# Designing a nanobody against a MoaD/ThiS family protein

The target is a MoaD/ThiS family protein from the Nitrospinae/Tectomicrobia group.

Target sequence: MKIQLRLYADFEEKMPSTLEEDGSASIEFEKGAEVKDILDRYKISYEDAYVILLNGRHAKKETLLIEGAELCIFPPVVGG

Starting nanobody, numbered sequentially along the chain: EVQLVESGGGLVQAGGSLRLSCVASGIIFSGGFLAWYRQPPGNERDWVATIYVGSAYYADSVKGRFTVSRDNAKNTLYLQMNSLEPEDTATYYCWDNDGDIWGQGTLVTVSS

Modelled complex:
Amino acid sequence: MKIQLRLYADFEEKMPSTLEEDGSASIEFEKGAEVKDILDRYKISYEDAYVILLNGRHAKKETLLIEGAELCIFPPVVGG
Amino acid sequence: EVQLVESGGGLVQAGGSLRLSCVASGIIFSGGFLAWYRQPPGNERDWVATIYVGSAYYADSVKGRFTVSRDNAKNTLYLQMNSLEPEDTATYYCWDNDGDIWGQGTLVTVSS
């Protein structure tokens, strides 16, 4: 299965080297994969997946990925 | 005790503008993930815009037309909507990730 991944802020440096013009990356996973499989691949702890959007809708680490979907992940606010 | 209240919705002609407000009480917008969502008739809530770590992010469908901002002194999140189209018709909701709470929504209707 194929999805469009966009990692924000401190996660941007974890993005694949080959990006689309909009800064997202097309990535492939096995059919039936969950958001947590993406987190594991990119070494993002489940606590660091502060906001997860799948096709512009809230998702959880257990949410099944959808063919061709856009997955956006924001880290927690760090600093101050 | 924690409450978000949206306002500023209404009926507007295509090409027009509206400014939505979301006032928080019982919580301080401390800079986590503050967002506007919209629910078009018969659809689910879709993300529109967010202020995250002092920066604004937008769904592709509204880039260049909508501007999200906040006023920390008033504990208020704003959405400036310009060049409105009939497809922007929806109930607009404010959401604060840290409180995991939604407002009641404010209806925006864009007529052709």
């Amino acid at each position: 299965m194929k999805i469009q991944l966009r990692l924000y802020a401190d996660f941007e440096e974890k993005m694949p080297s080959t990006l689309e013009e909009d800064g997202s990356a097309s990535i492939e996973f096995e059919k039936g994969a969950e958001v947590k499989d993406i987190l594991d691949r990119y070494k993002i702890s489940y606590e660091d997946a502060y906001v997860i959007l799948l096709n512009g809708r809230h998702a959880k680490k257990e949410t099944l990925l959808i063919e061709g979907a856009e997955l956006c992940i924001f880290p927690p606010v760090v600093g101050g | 005790e924690v409450q978000l209240v949206e306002s500023g919705g209404g009926l507007v002609q295509a090409g027009g503008s509206l400014r939505l407000s979301c006032v928080a009480s019982g919580i301080i917008f401390s800079g986590g993930f503050l967002a506007w969502y919209r629910q078009p008739p018969g659809n689910e809530r879709d993300w529109v815009a967010t202020i995250y770590v002092g920066s604004a992010y937008y769904a592709d469908s509204v880039k260049g037309r909508f501007t999200v901002s906040r006023d920390n002194a008033k504990n208020t999140l704003y959405l400036q909507m310009n060049s409105l189209e009939p497809e922007d018709t929806a109930t607009y909701y404010c959401w604060d990730n840290d409180g995991d709470i939604w407002g009641q929504g404010t209806l925006v209707t864009v007529s052709s």

Every structure here is computed, and each verdict on binding comes from those models rather than from measurement.

## CDR1 and CDR2 near Phe74 and Val77 of the target

Problem: The starting nanobody is the baseline until a variant improves on it. Do Phe33→Pro and Tyr52→His together reduce its predicted binding?

Solution: Yes, they are predicted to reduce it. In the baseline, Phe33 of CDR1 rests against the target's Val51 and Phe74. Tyr52 of CDR2 lies against the target's Ala9, Phe74 and Pro75 and hydrogen-bonds to the Pro75 backbone. The variant has no reliable placement on the target, so its contacts cannot be read, and neither change can be blamed alone.

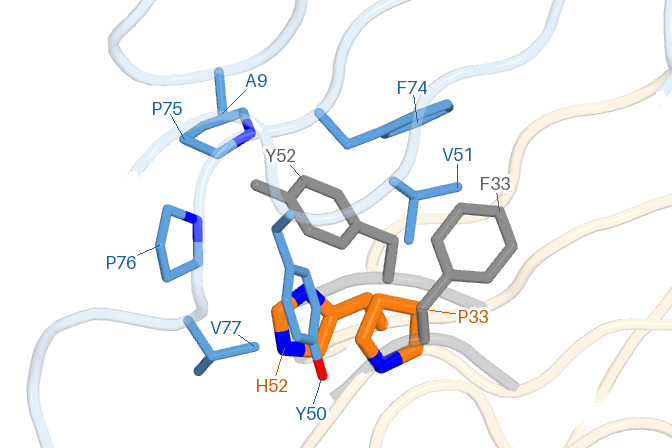
Phe33→Pro and Tyr52→His laid onto the baseline pose near the target's Val51, Phe74 and Pro75, with old side chains gray, new ones orange and target residues blue. These views use one predicted model apiece and draw its polar contacts as dashes; the text follows the consensus of the predictions, so the two can differ.

Problem: Suppose someone swaps in Val53→Ile. Would that be an upgrade for modelled binding?

Solution: No, it is more of a wash in the model. Val53 in CDR2 only grazes the target's Val77, and the longer isoleucine settles against it. This small extra hydrophobic contact appears to add little, and the baseline keeps valine.

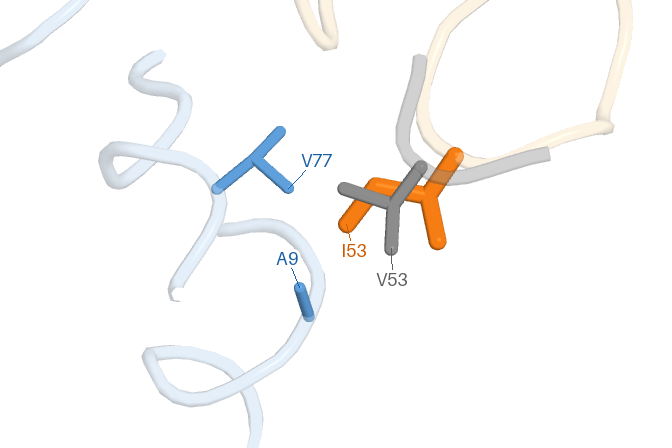
Val53→Ile beside the target's Ala9 and Val77.

Problem: Would you expect Tyr52→Gly to help this binder engage the target?

Solution: No, it should hinder engagement. Glycine removes the ring that meets the target's Ala9, Phe74 and Pro75, and no dependable pose emerges. The binder probably needs a side chain to fill this space, though glycine may also make CDR2 too flexible. Tyr52 stays.

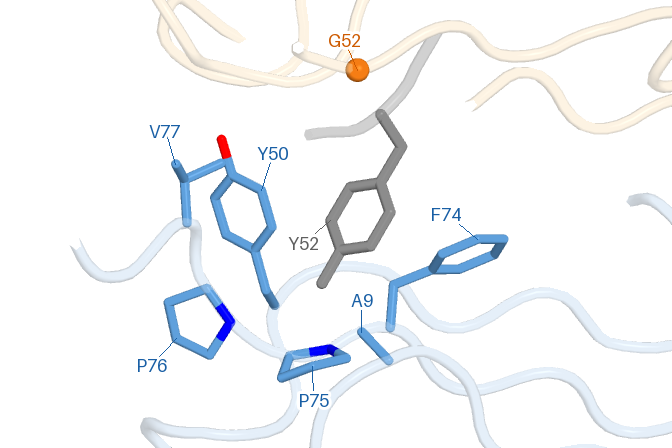
Tyr52→Gly laid onto the baseline pose, with the target's Ala9, Phe74 and Pro75.

## CDR3 against His58 and Tyr50 of the target

Problem: Is the Trp95→Phe variant predicted to be a stronger binder?

Solution: No, it is predicted to bind about as well. Both rings lie against the target's His58, and the binder's Phe33 picks up a contact with the target's Tyr50. The smaller aromatic seems sufficient here, but with no clear gain the baseline keeps tryptophan.

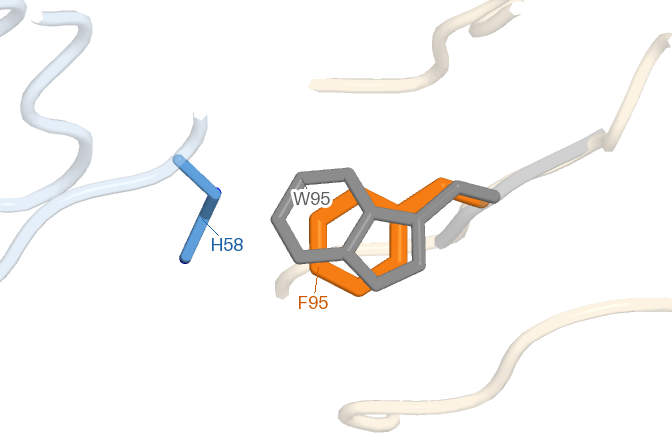
Trp95→Phe next to the target's His58.

Problem: Would you expect Asn97→Arg to loosen this binder's hold on the target?

Solution: No, it tightens the predicted hold. Asn97 in CDR3 sits against the target's Tyr50 and Val51. Arginine keeps both contacts and adds a hydrogen bond to the Tyr50 backbone. Its long, flexible chain can lie along a nonpolar surface while presenting hydrogen-bond donors at the tip, which may explain the gain. Arg97 joins the baseline.

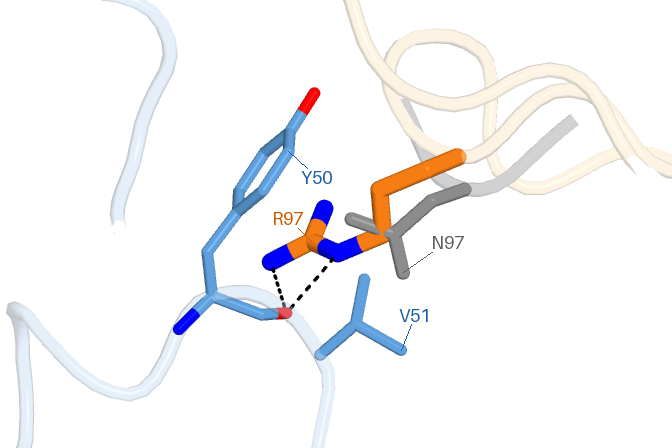
Asn97→Arg with the target's Tyr50 and Val51.

## The target surface around Tyr8, Val51 and Phe74

Problem: Does Phe33→Lys reduce predicted binding to the target?

Solution: Yes, it is predicted to reduce it sharply. Phenylalanine covers the target's hydrophobic Val51 and Phe74, whereas the lysine variant finds no convincing pose. Burying a charge against these side chains is likely to be costly, since neither can replace the water it gives up. The change is dropped.

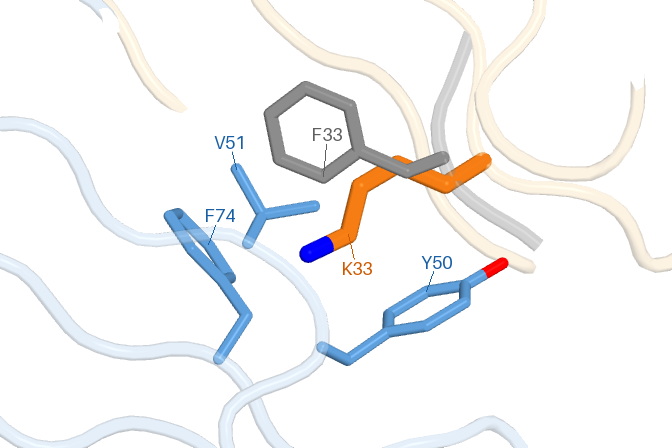
Phe33→Lys laid onto the baseline pose beside the target's Tyr50, Val51 and Phe74.

Problem: Suppose someone swaps in Tyr52→Leu and Arg97→Asn. Would that be an upgrade for modelled binding?

Solution: No, the model shows a downgrade. Tyr52 now touches the target's Ala9, Tyr50, Phe74 and Pro75, but leucine keeps only Phe74 and loses the hydrogen bond to Pro75. Asn97 still touches and hydrogen-bonds to the target's Tyr50, but gives up the bond to its backbone and the contact with Val51. The binder's Thr50 and Tyr57 gain contacts with Phe74, evidently without compensating.

Undoing the helpful arginine probably explains some of the loss, so leucine's share is uncertain. Neither change is kept.

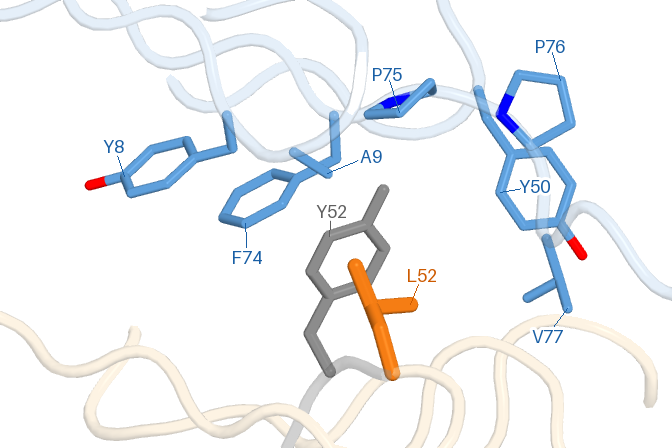
Tyr52→Leu among the target's Ala9, Tyr50, Phe74 and Pro75.

Problem: Would you expect Phe33→Leu to help this binder engage the target?

Solution: Yes, it should help. Leucine keeps the contacts with the target's Val51 and Phe74 and adds Tyr50. The binder's Trp47 and Thr50 now reach Phe74 too, while its Tyr52 leaves the target's Tyr50 and Phe74 and gains a hydrogen bond to the Pro76 backbone. A smaller side chain that is still hydrophobic may let its neighbors settle more closely. Leu33 enters the baseline.

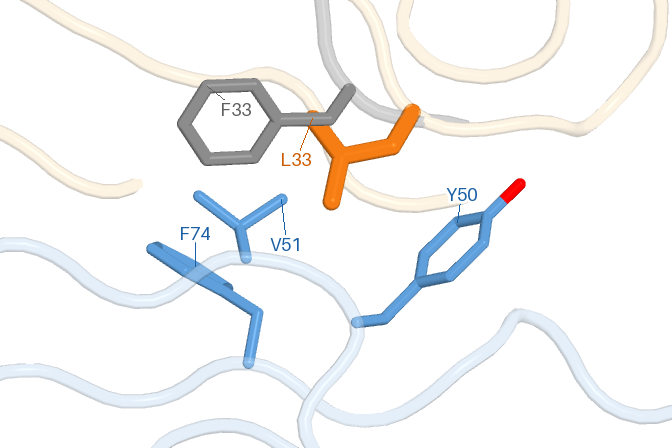
Phe33→Leu against the target's Tyr50, Val51 and Phe74.

Problem: Is the Tyr57→Phe variant predicted to be a stronger binder?

Solution: No, it is predicted to be a much weaker one. Either ring at this CDR2 position lies against the target's Tyr8 and Phe74, and the only contact lost is between the binder's Trp47 and Phe74. That hardly explains so large a drop. The hydroxyl seems to matter, although it shows no hydrogen bond to the target. Tyr57 stays.

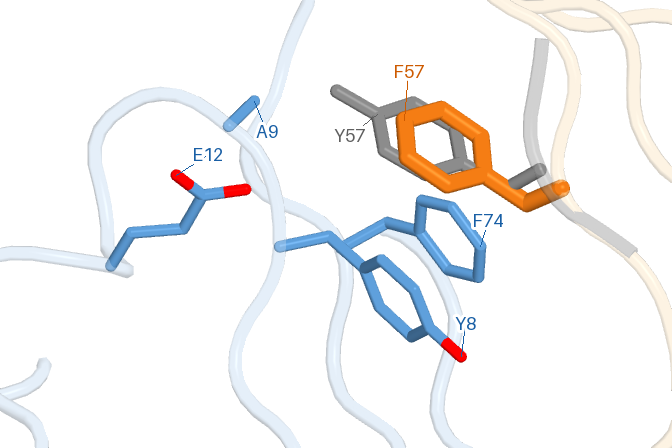
Tyr57→Phe near the target's Tyr8, Ala9, Glu12 and Phe74.

Problem: Would you expect Tyr52→His together with Val53→Gly to loosen this binder's hold?

Solution: No, the pair greatly tightens the predicted hold. Like tyrosine, histidine touches the target's Ala9, Pro75 and Val77 and hydrogen-bonds to the backbone of Pro75 and Pro76. It trades side-by-side contact with Pro76 for contact with Phe74. Gly53 only brushes Val77, which valine has come to rest against, and the binder's Tyr57 gains a contact with Ala9.

A compact polar ring beside a flexible glycine may fit this target loop better, but neither change is tested alone. Histidine also appears in the weaker Pro33 variant, so its value may depend on its surroundings. Both changes join the baseline.

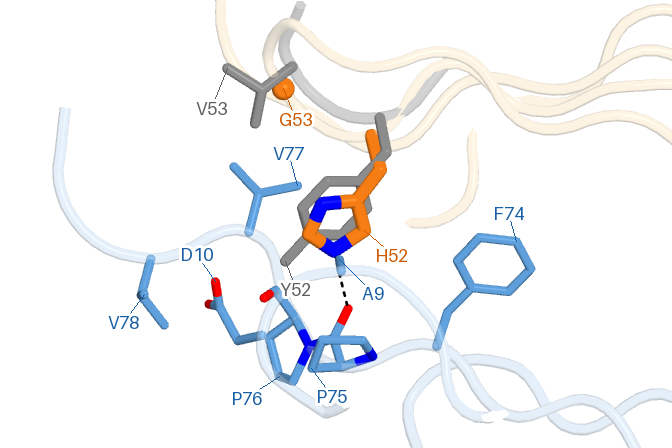
Tyr52→His and Val53→Gly beside the target's Ala9 and the stretch from Phe74 to Val78.

Problem: Does Arg97→Tyr reduce predicted binding to the target?

Solution: Yes, the predicted reduction is large. Arginine lies along the target's Tyr50 and Val51 and bonds to the Tyr50 backbone, while the tyrosine variant cannot be placed reliably. A broad, rigid ring may not fit where asparagine and arginine do, or may be unable to reach that backbone. Arg97 remains.

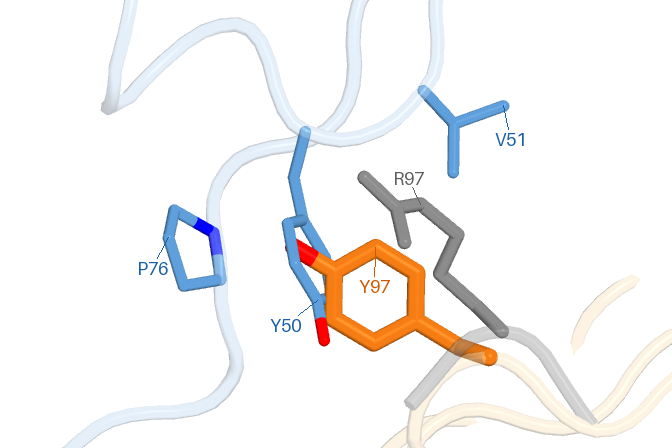
Arg97→Tyr laid onto the baseline pose near the target's Tyr50, Val51 and Pro76.

## CDR1 and the flanks of CDR2

Problem: Suppose someone swaps in Gly31→Thr and Leu34→Val. Would that be an upgrade for modelled binding?

Solution: No, modelled binding comes out about even. In the binder's CDR1, residue 31 only skims the target's Val77 in either form, and residue 34 makes no consistent contact. The binder's Leu33 loses touch with the target's Tyr50 at no evident cost. The baseline stands.

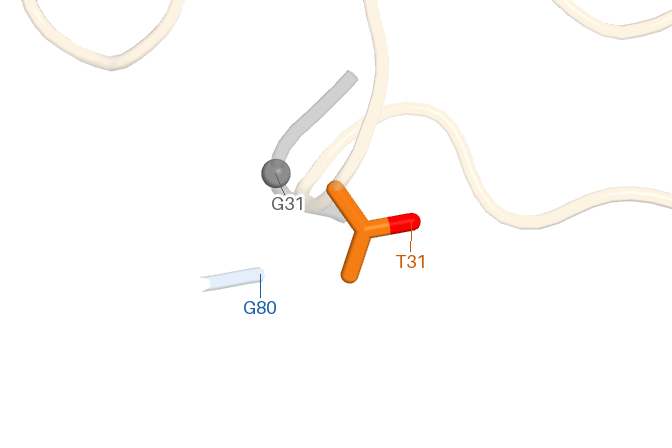
Gly31→Thr with the target's Gly80.

Problem: Would you expect Phe29→Ile with Gly31→Thr to help this binder engage the target?

Solution: No, predicted engagement seems unaffected. Neither side chain at binder position 29 holds a lasting contact, and Thr31 only brushes the target's Val77 and Gly80. The binder's Leu33 and His52 stop resting on the target's Tyr50 and Pro75, respectively, but His52 keeps its hydrogen bonds. The changes seem too peripheral to matter and are left out.

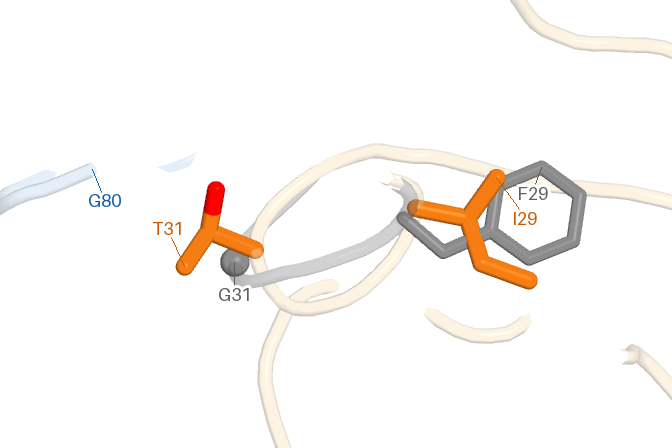
Phe29→Ile and Gly31→Thr, with the target's Gly80.

Problem: Is the variant with Gly31→Thr alone predicted to be a stronger binder?

Solution: No, it is expected to bind about as well. Glycine's faint touch on the target's Val77 gives way to no regular contact, and the binder's Leu33 again loses the target's Tyr50. Threonine appears tolerated but finds nothing to grip, so Gly31 stays.

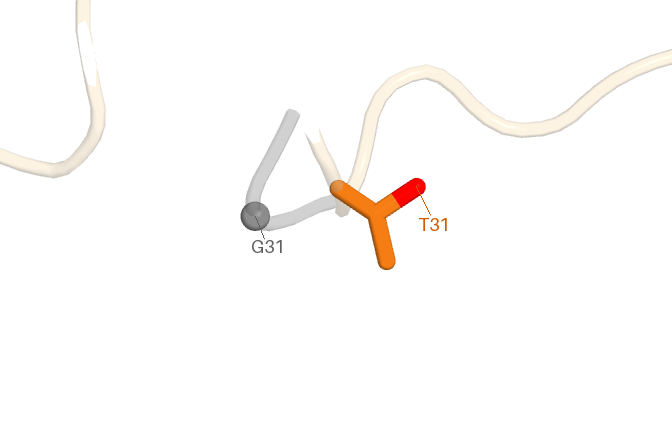
Gly31→Thr, with no target residue close enough to be drawn.

Problem: Would you expect Thr50→Gln to loosen this binder's hold on the target?

Solution: Yes, the predicted hold loosens markedly. Both side chains at this CDR2 position touch the target's Phe74, but the neighbors rearrange. The binder's Leu33 loses Phe74, and its framework Tyr37 loses both its contact with the target's Leu53 and its hydrogen bond to His58. The binder's His52 gains the target's Tyr50, Pro76 and Val78, apparently to little avail.

The longer, more polar glutamine probably crowds the hydrophobic center and shifts the binder. Thr50 is retained.

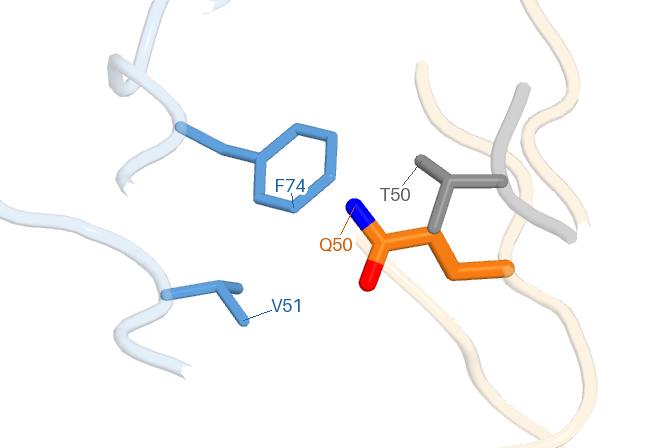
Thr50→Gln beside the target's Val51 and Phe74.

Problem: Do Gly31→Thr and Ala56→Pro together reduce predicted binding?

Solution: No, predicted binding holds. Thr31 grazes the target's Val77, Gly79 and Gly80, where glycine grazes only Val77. Binder residue 56, in CDR2, has no stable contact as alanine or proline. Such glancing touches seem to count for little, and the baseline is unchanged.

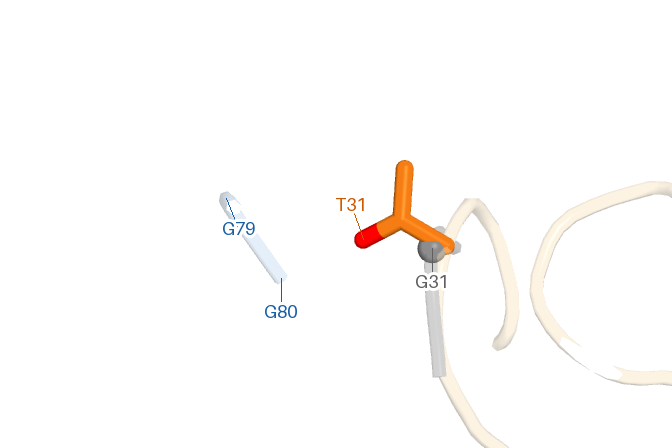
Gly31→Thr near the target's Gly79 and Gly80.

## The whole interface

The best design carries Phe33→Leu, Tyr52→His, Val53→Gly and Asn97→Arg. It is predicted to bind far better than the starting nanobody, and its interface is modelled with confidence.

Final sequence: EVQLVESGGGLVQAGGSLRLSCVASGIIFSGGLLAWYRQPPGNERDWVATIHGGSAYYADSVKGRFTVSRDNAKNTLYLQMNSLEPEDTATYYCWDRDGDIWGQGTLVTVSS

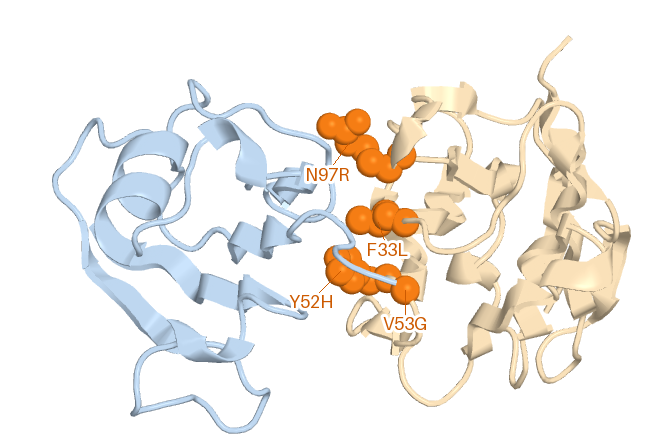
The final complex, with the target pale blue, the binder pale orange and side chains that differ from the start as orange spheres.

The predictions favor close, uncrowded packing on the target's strands around Val51 and Phe74. On the binder, that means a moderately sized hydrophobic residue at 33, best leucine among those tried, and a short threonine at 50, alongside Trp47. Binder position 57 favors tyrosine against the target's Tyr8, Ala9 and Phe74.

Around this center, the models favor side chains that both pack and hydrogen-bond to the target's backbone. The binder's His52, paired with Gly53, does this at the target's Pro75 loop, and its Arg97 does so at the target's Tyr50. Either tryptophan or phenylalanine at binder position 95 serves against the target's His58.

Other contacts persist without being tested. The binder's Tyr37 and Asp98 hydrogen-bond to the target's His58 and Tyr50, respectively, its Trp47 pairs backbone to backbone with the target's Gly56, and its Glu44 and Asp46 form salt bridges with the target's Arg57.

The predictions argue against lysine at binder position 33, glutamine at 50, glycine at 52, phenylalanine at 57 and tyrosine at 97. They show little to gain from the changes tried at 29, 31, 34 and 56, which touch the target faintly or not at all.